# Fitting a minibinder to the strands of a methyltransferase

The surface this binder covers is mostly strands and loops, with aromatic and aliphatic side chains beside a cluster of acidic ones. It belongs to a class I SAM-dependent methyltransferase from Bacillota.

Target sequence: MANKSIHDTNKNYWDNTADEWFGVTALPTYGVQFITEDELNLFGDVSGKKLLDIGCGSGHSLKYHGDHKAAELWGLDMSTKQIENADKYLKECGYSAKLINAPMEVDAGIPLDYFDYVYSIYAVGWATDLQCTFDRIASYLKKDGVFIFSWKHPLHHCVIVEDDKLIFDKSYFDESWFTYLNDGFAITLCNRKIPTYINALAKAGFVVEYMAEETDKETMLATSDLSERSKKAKMLPLSFVIKARKL

The binder has 69 residues and meets the target with four strands, a loop and a helix.

Starting sequence: MELLSVKVRRRNGKLRRVIFYFDINGEEKTVTAYFDKDGELKQYIAYNIDMEEIEEVMPVVEETLEELR

Here is the predicted structure of the unmutated complex.
Amino acid sequence: MANKSIHDTNKNYWDNTADEWFGVTALPTYGVQFITEDELNLFGDVSGKKLLDIGCGSGHSLKYHGDHKAAELWGLDMSTKQIENADKYLKECGYSAKLINAPMEVDAGIPLDYFDYVYSIYAVGWATDLQCTFDRIASYLKKDGVFIFSWKHPLHHCVIVEDDKLIFDKSYFDESWFTYLNDGFAITLCNRKIPTYINALAKAGFVVEYMAEETDKETMLATSDLSERSKKAKMLPLSFVIKARKL
Amino acid sequence: MELLSVKVRRRNGKLRRVIFYFDINGEEKTVTAYFDKDGELKQYIAYNIDMEEIEEVMPVVEETLEELR
Repeated sequence: MANKSIHDTNKNYWDNTADEWFGVTALPTYGVQFITEDELNLFGDVSGKKLLDIGCGSGHSLKYHGDHKAAELWGLDMSTKQIENADKYLKECGYSAKLINAPMEVDAGIPLDYFDYVYSIYAVGWATDLQCTFDRIASYLKKDGVFIFSWKHPLHHCVIVEDDKLIFDKSYFDESWFTYLNDGFAITLCNRKIPTYINALAKAGFVVEYMAEETDKETMLATSDLSERSKKAKMLPLSFVIKARKL
Repeated sequence: MELLSVKVRRRNGKLRRVIFYFDINGEEKTVTAYFDKDGELKQYIAYNIDMEEIEEVMPVVEETLEELR
């Protein structure tokens, strides 16, 4: 499947579903039933820093950093509707942000060697070319700058709940492209193994400083009336987060 | 386009998973329908299949599911 065709399919999905995703999966959260930035403190002190959000959606993670006194807020998203929602939301919150409507895999005029942090909350895994995306992110960062991203855990894709049992119905080793068909819209991605992310980061010149796969404490402590998602989350990670430093 | 086979998983008489195997231009491609515990459709996942191919196969998938219910 050609990268342009995947981009067109996914842009159509996000443009038509942006309002449903308003504020979903944004800092301080990293993922589904997952420990938060309040616990992990991966960003530390961002006051006075320059930050770029890759796949910024409706701008809620940008707002989070604005509340923590970041000096510059930049966002990139391929969805026109997401950018419109983010611009409106951030202005209502009193923040000025540089918002760019483009795919993460292309040259969109983003300054090089400029940012203290680049981050992507539940977004960079949509990349049609992961290596290209990580190489570009590295180029946006200052020396010793930090890249933080979260995504759906590859095991979460491979395992379903069926009759209160956890069943592998997909191979962890299968990174082929697939399409979800939901409510008349399609979205296409692949399920990349954890080493695929780690090796791409290393090749782009990053050193991984931290990784977490931790289900949140509330879910782990729950003992009754468990949803299928909670039964799954108690046995395998649903999300992951990586913090990496540009050498 | 040819439907090669259909693999059906039921529980208590209700559909849980149905895997459709298609031959498209000499390549085997799949569409899987997932159902919740009440037999209601949750989602479809299509592997290695582009949007034109999806449009071609989905009428067959939907018709076959209706017959299986």

None of these binders has been made or assayed; structures and binding effects alike are predictions. Each design is built on, and compared with, the best so far, called the reference.

## Strand 4 and the helix

What does A46T do on strand 4, where the binder's Ala46 makes a backbone hydrogen bond with target Thr179?

Result: Predicted affinity decreases. The bond survives, but contacts elsewhere go, including the salt bridge from binder Arg16 to target Asp163. The branched threonine may shift how the binder sits.

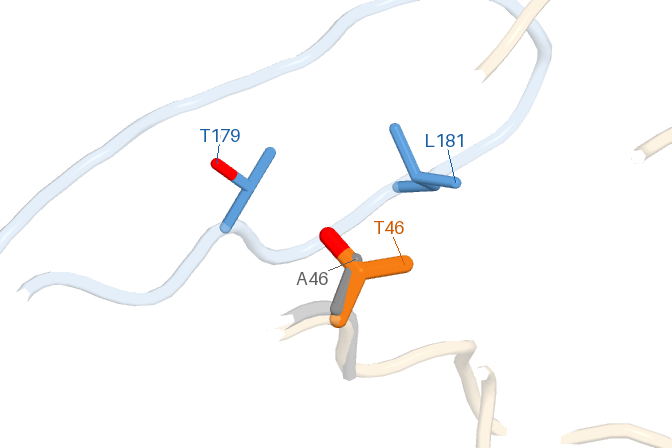
A46T beside target Thr179 and Leu181, with the old side chain gray, the new one orange and target residues blue. Here and below, any dashes link polar atoms that lie close in one sampled model; only those that persist from model to model count as bonds in the text.

How does Q43Y fare, given that the binder's Gln43 rests against target Tyr180?

Result: This design is a better predicted binder and becomes the reference. Tyr43 keeps the same partner, and its ring probably offers that aromatic neighbor a broader face than glutamine does.

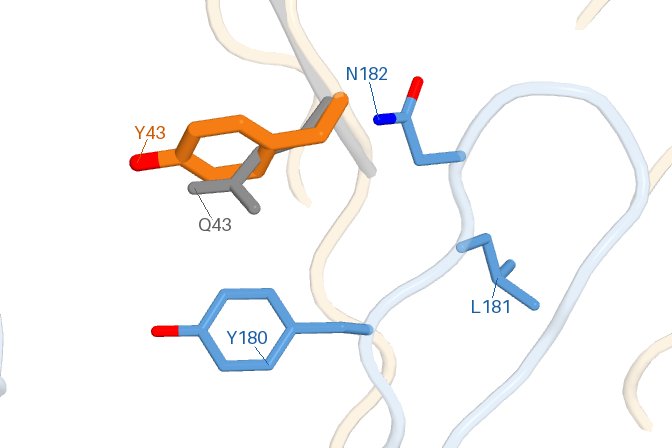
Q43Y with target Tyr180, Leu181 and Asn182.

What about I54E in the helix, where the binder's Ile54 lies against target Thr179 and Leu181?

Result: The design is predicted to bind far worse. Glu54 still meets Leu181 but loses Thr179. Placing a charge against leucine is likely costly, and a new salt bridge from binder Arg11 to target Asp164 does not compensate.

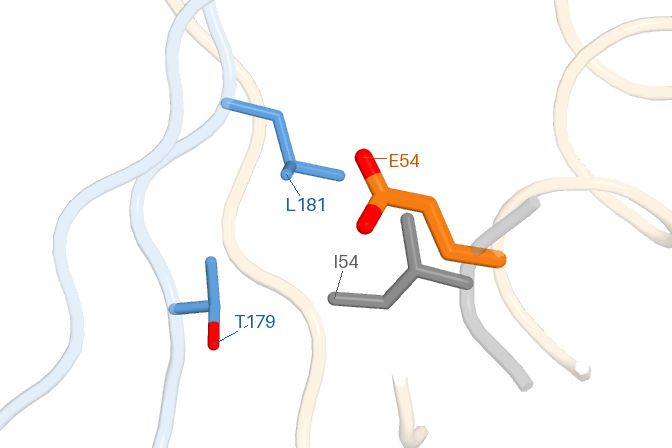
I54E with target Thr179 and Leu181.

## The sheet and its neighbors

The binder's Tyr34 contacts target Ile160 and Asp169 and hydrogen-bonds to Asp169 and Lys170. What happens with Y34W?

Result: The replacement is computed to be unfavorable. Trp34 retains only Ile160, presumably because its larger ring cannot reproduce the bonding of tyrosine's hydroxyl.

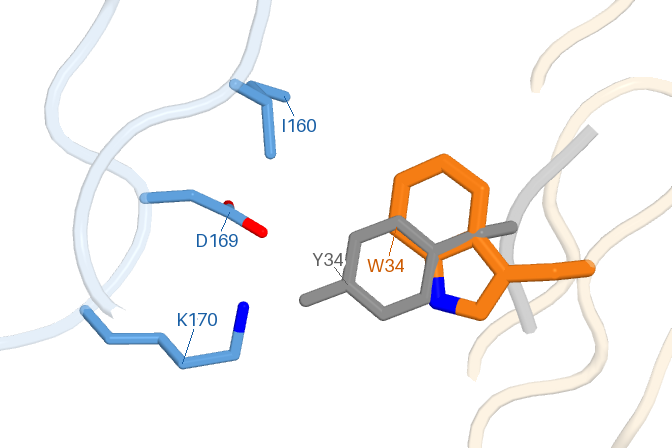
Y34W with target Ile160, Asp169 and Lys170.

Binder Arg17 touches target Ile160 and forms a salt bridge with Glu162, while binder Tyr44 lies against target Leu181 and bonds to its backbone. What does R17Q+Y44R do?

Result: It gives a poorer predicted binder. Arg44 preserves both Leu181 contacts, while Gln17 trades its partners for a hydrogen bond to target Asp169. The missing salt bridge is a plausible cause, though neither replacement is tried alone.

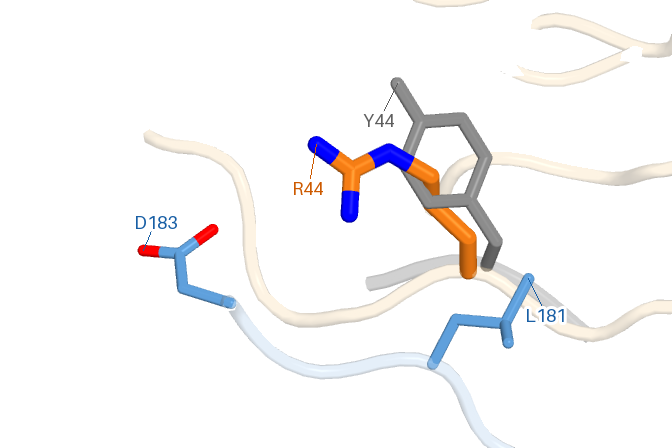
Y44R with target Leu181 and Asp183.

How does R11H+R17L+I45V compare? Besides Arg17, it changes binder Arg11, which pairs with target Asp163, and binder Ile45, which sits on target Phe178 and Tyr180.

Result: Predicted affinity decreases sharply. Val45 keeps both aromatic partners, but His11 touches Asp163 without a salt bridge and Leu17 only grazes target Asp169. Binder Tyr34 also loses its packing. Weaker charge pairing and a looser fit may both contribute.

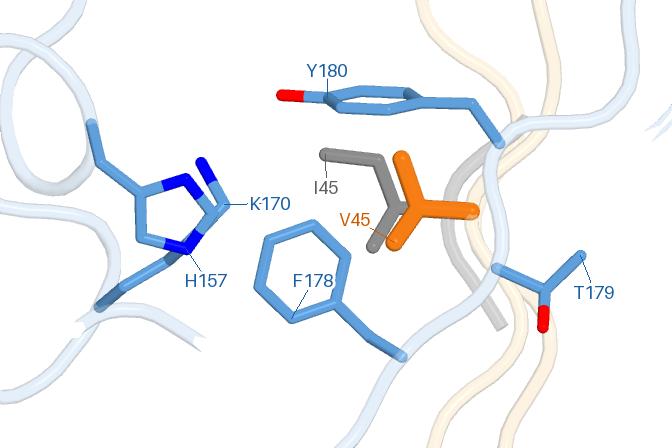
I45V with target His157, Phe178 and Tyr180.

What follows from D38E, at a binder loop position with no lasting target contact?

Result: Predicted binding is essentially unchanged, and the reference stays. Glu38 keeps the charge and likewise finds no partner.

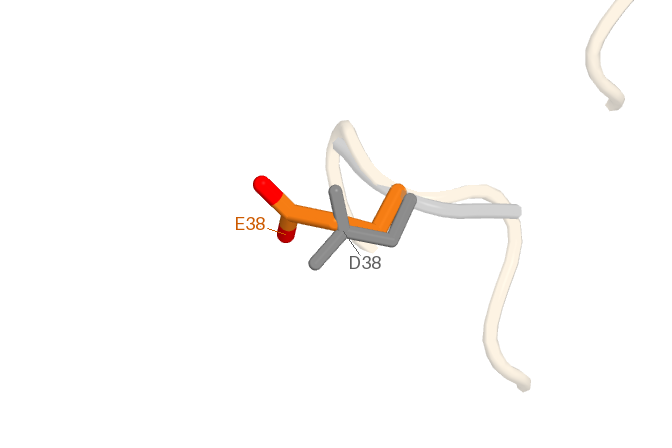
D38E, with no target residue near enough to show.

What does Y34V+K42T+I45R bring? The binder's Tyr34 bonds to target Asp169 and Lys170, its Lys42 brushes Asn182 and Glu228, and its Ile45 covers Phe178 and Tyr180.

Result: This is a much poorer predicted binder. Val34 loses hold of the target, and Thr42 merely skims Asn182. Arg45 gains a salt bridge to Asp169 and keeps Tyr180 but leaves Phe178, while binder Arg17 loses both partners. The new charge pair apparently cannot offset so many losses.

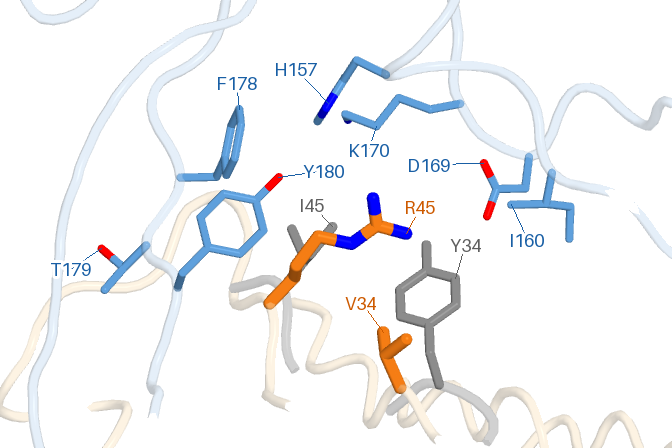
Y34V+I45R with target Ile160, Asp169, Lys170, Phe178 and Tyr180.

And R17V+A46G, which changes the binder's arginine at target Ile160 and Glu162 and its alanine at target Thr179?

Result: The pair is computed to be strongly unfavorable. Val17 hardly reaches Ile160, the salt bridge is gone, and binder Tyr34 loses its packing. Gly46 keeps the backbone bond but may make the strand too flexible, so either replacement could be responsible.

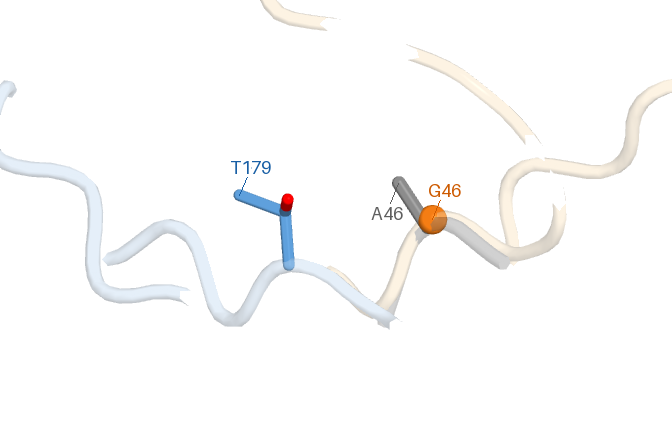
A46G with target Thr179.

What is the effect of K37W+K42N+M58K? The binder's Lys37 has no regular partner, its Lys42 lightly touches target Asn182 and Glu228, and its Met58 rests on target Leu181.

Result: The design is predicted to bind worse. Trp37 finds no partner, Asn42 grazes Asn182, and Lys58 lets go of Leu181. That lost hydrophobic contact seems the likeliest cause.

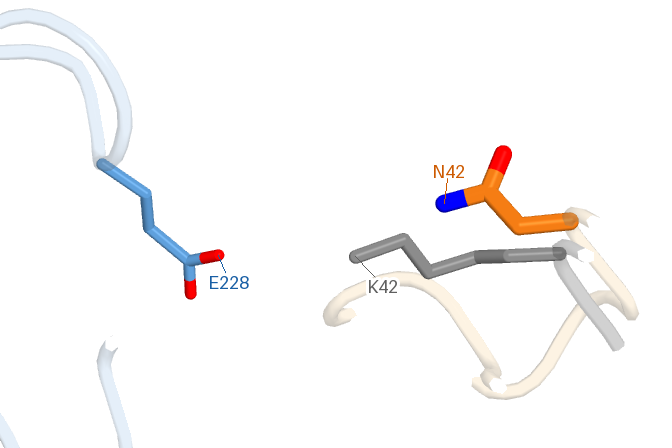
K42N with target Glu228.

## Around the loop after strand 4

Binder Arg11 forms a salt bridge with target Asp163, and binder Asn48 shares a backbone hydrogen bond with target Trp177. How does R11S+N48G fare?

Result: Predicted affinity increases, and both replacements join Q43Y in the reference. Ser11 hydrogen-bonds to Asp163, Gly48 keeps the backbone bond, and binder Arg16 swaps its Asp163 salt bridge for a hydrogen bond to the backbone of target Val161. Glycine may ease the turn, or serine may let Arg16 settle differently.

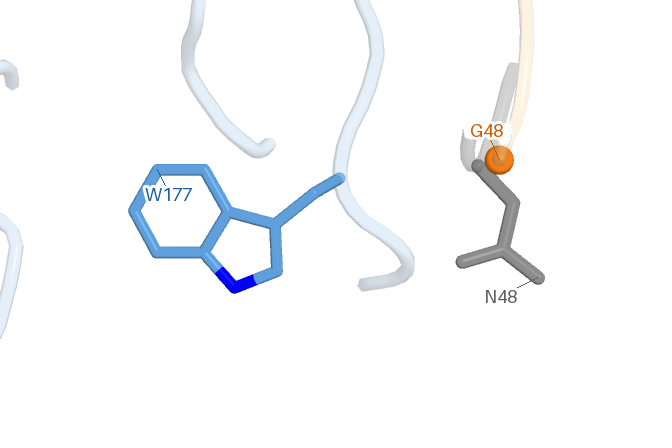
N48G with target Trp177.

What about K42E+I49M+D50P? The old contacts are all faint: binder Lys42 with target Asn182, binder Ile49 with target Met1 and Thr179, and binder Asp50 with that same Met1.

Result: The design is predicted to bind better and takes over as the reference. Glu42 brushes Asn182, Met49 brushes Thr179, and Pro50 has no stable partner. These contacts do not explain the gain, although proline might stiffen the loop.

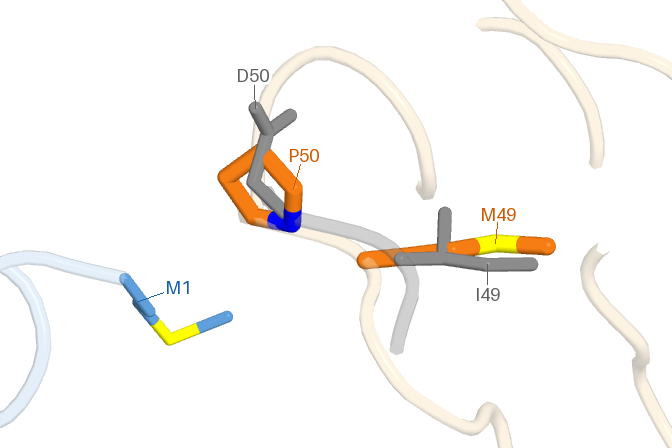
I49M+D50P with target Met1.

## Strands 1 and 2, the loops and the helix

What does S5K+D36N do at binder strand and loop positions that lack a consistent target partner?

Result: Predicted affinity holds level, so the reference stands. Neither new side chain engages the target, though binder Arg9 now leans on target Glu162.

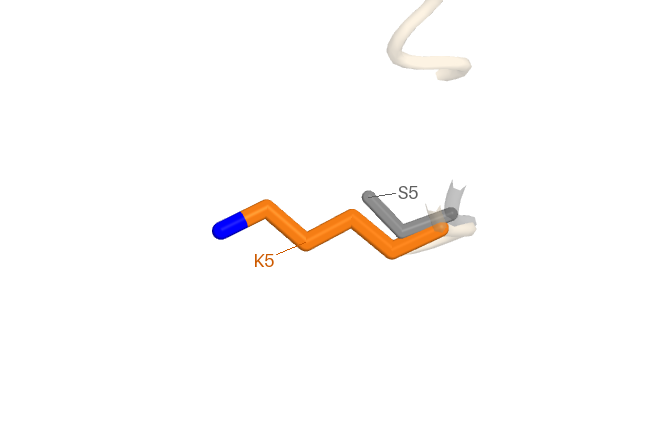
S5K, with no target residue close enough to draw.

How does D38Y+L65V+R69Q compare, changing binder loop and helix residues without persistent target contacts?

Result: The set is computed to be neutral and is not kept. The new residues also stay clear of the target, which probably explains why.

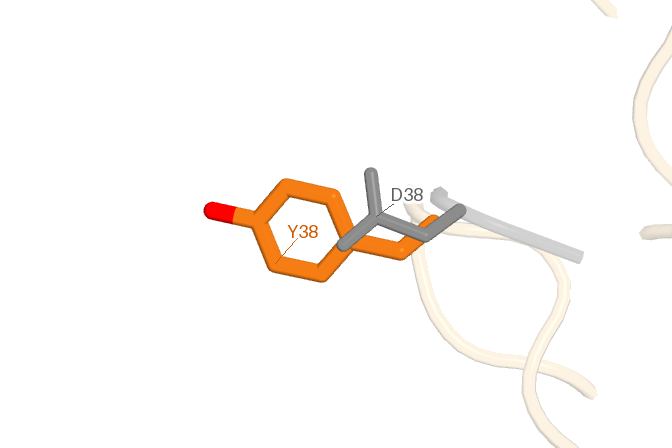
D38Y, with no target residue in range.

What happens with E55N in the binder's helix, where Glu55 has no settled contact with the target?

Result: The design is predicted to bind about as well as the reference, which remains. Asn55 gains no partner, and a salt bridge from binder Arg9 to target Asp163 brings no evident benefit.

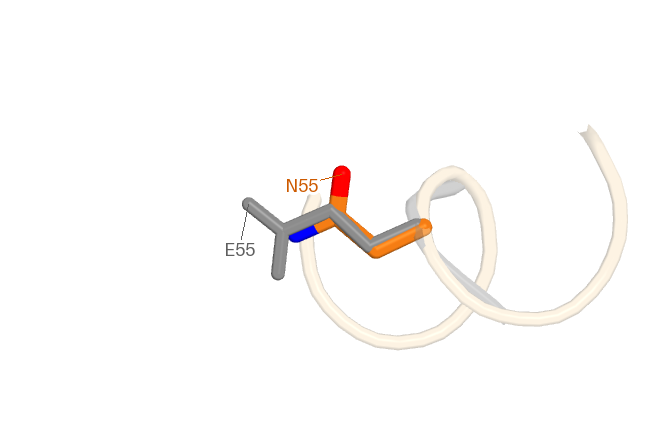
E55N, with no target residue nearby to draw.

And S5K+N25D+L41N, at binder strand and loop positions with no sustained hold on the target?

Result: Predicted binding hardly moves, and the replacements are dropped. None makes a lasting contact, while binder Arg9 again settles against target Glu162.

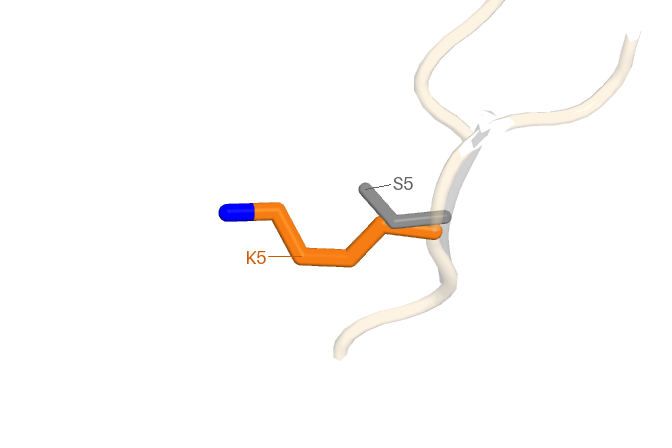
S5K, with no target residue near enough to appear.

Binder Arg9 has a salt bridge to target Glu162, while binder Ile24 has no regular target contact. What does R9H+I24V do?

Result: It gives a comparable predicted binder, and the reference is retained. Neither new residue engages the target. The bridge seems dispensable, perhaps because binder Arg17 also pairs with Glu162.

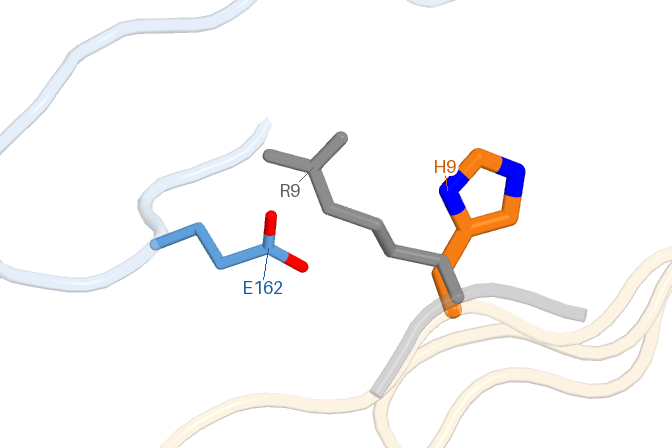
R9H with target Glu162.

## The whole interface

The best design carries R11S+K42E+Q43Y+N48G+I49M+D50P. It is predicted to bind far better than the start, with a confidently modelled interface.

Final sequence: MELLSVKVRRSNGKLRRVIFYFDINGEEKTVTAYFDKDGELEYYIAYGMPMEEIEEVMPVVEETLEELR

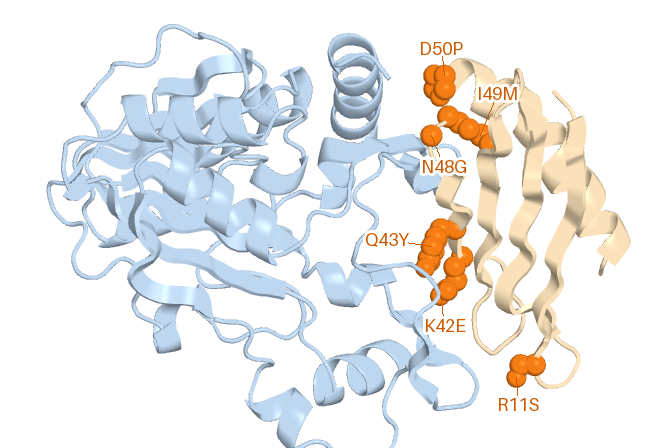
The final complex, with the target pale blue, the binder pale orange and side chains that differ from the start as orange spheres.

The predictions favor a binder whose backbone at positions 44, 46 and 48 pairs with target Leu181, Thr179 and Trp177. Around that pairing they favor aromatic and hydrophobic side chains: binder Tyr43 on target Tyr180, binder Ile45 and Tyr47 on target Phe178, and binder Ile54 and Met58 on target Leu181.

On the acidic side, they favor binder Tyr34, bonding to target Asp169 and Lys170, and binder Arg17, spanning target Ile160 and Glu162. Every design lacking that arginine fares worse, though always alongside other replacements. The binder's arginines at 9 and 11 appear optional. Its Ser11 and Gly48 are favored as one group, and its Glu42, Met49 and Pro50 as another.

The clearest binder choices to avoid are glutamate at 54, tryptophan at 34 and threonine at 46. Combined replacements also suggest keeping charges away from positions 45 and 58, where the predictions favor a nonpolar fit.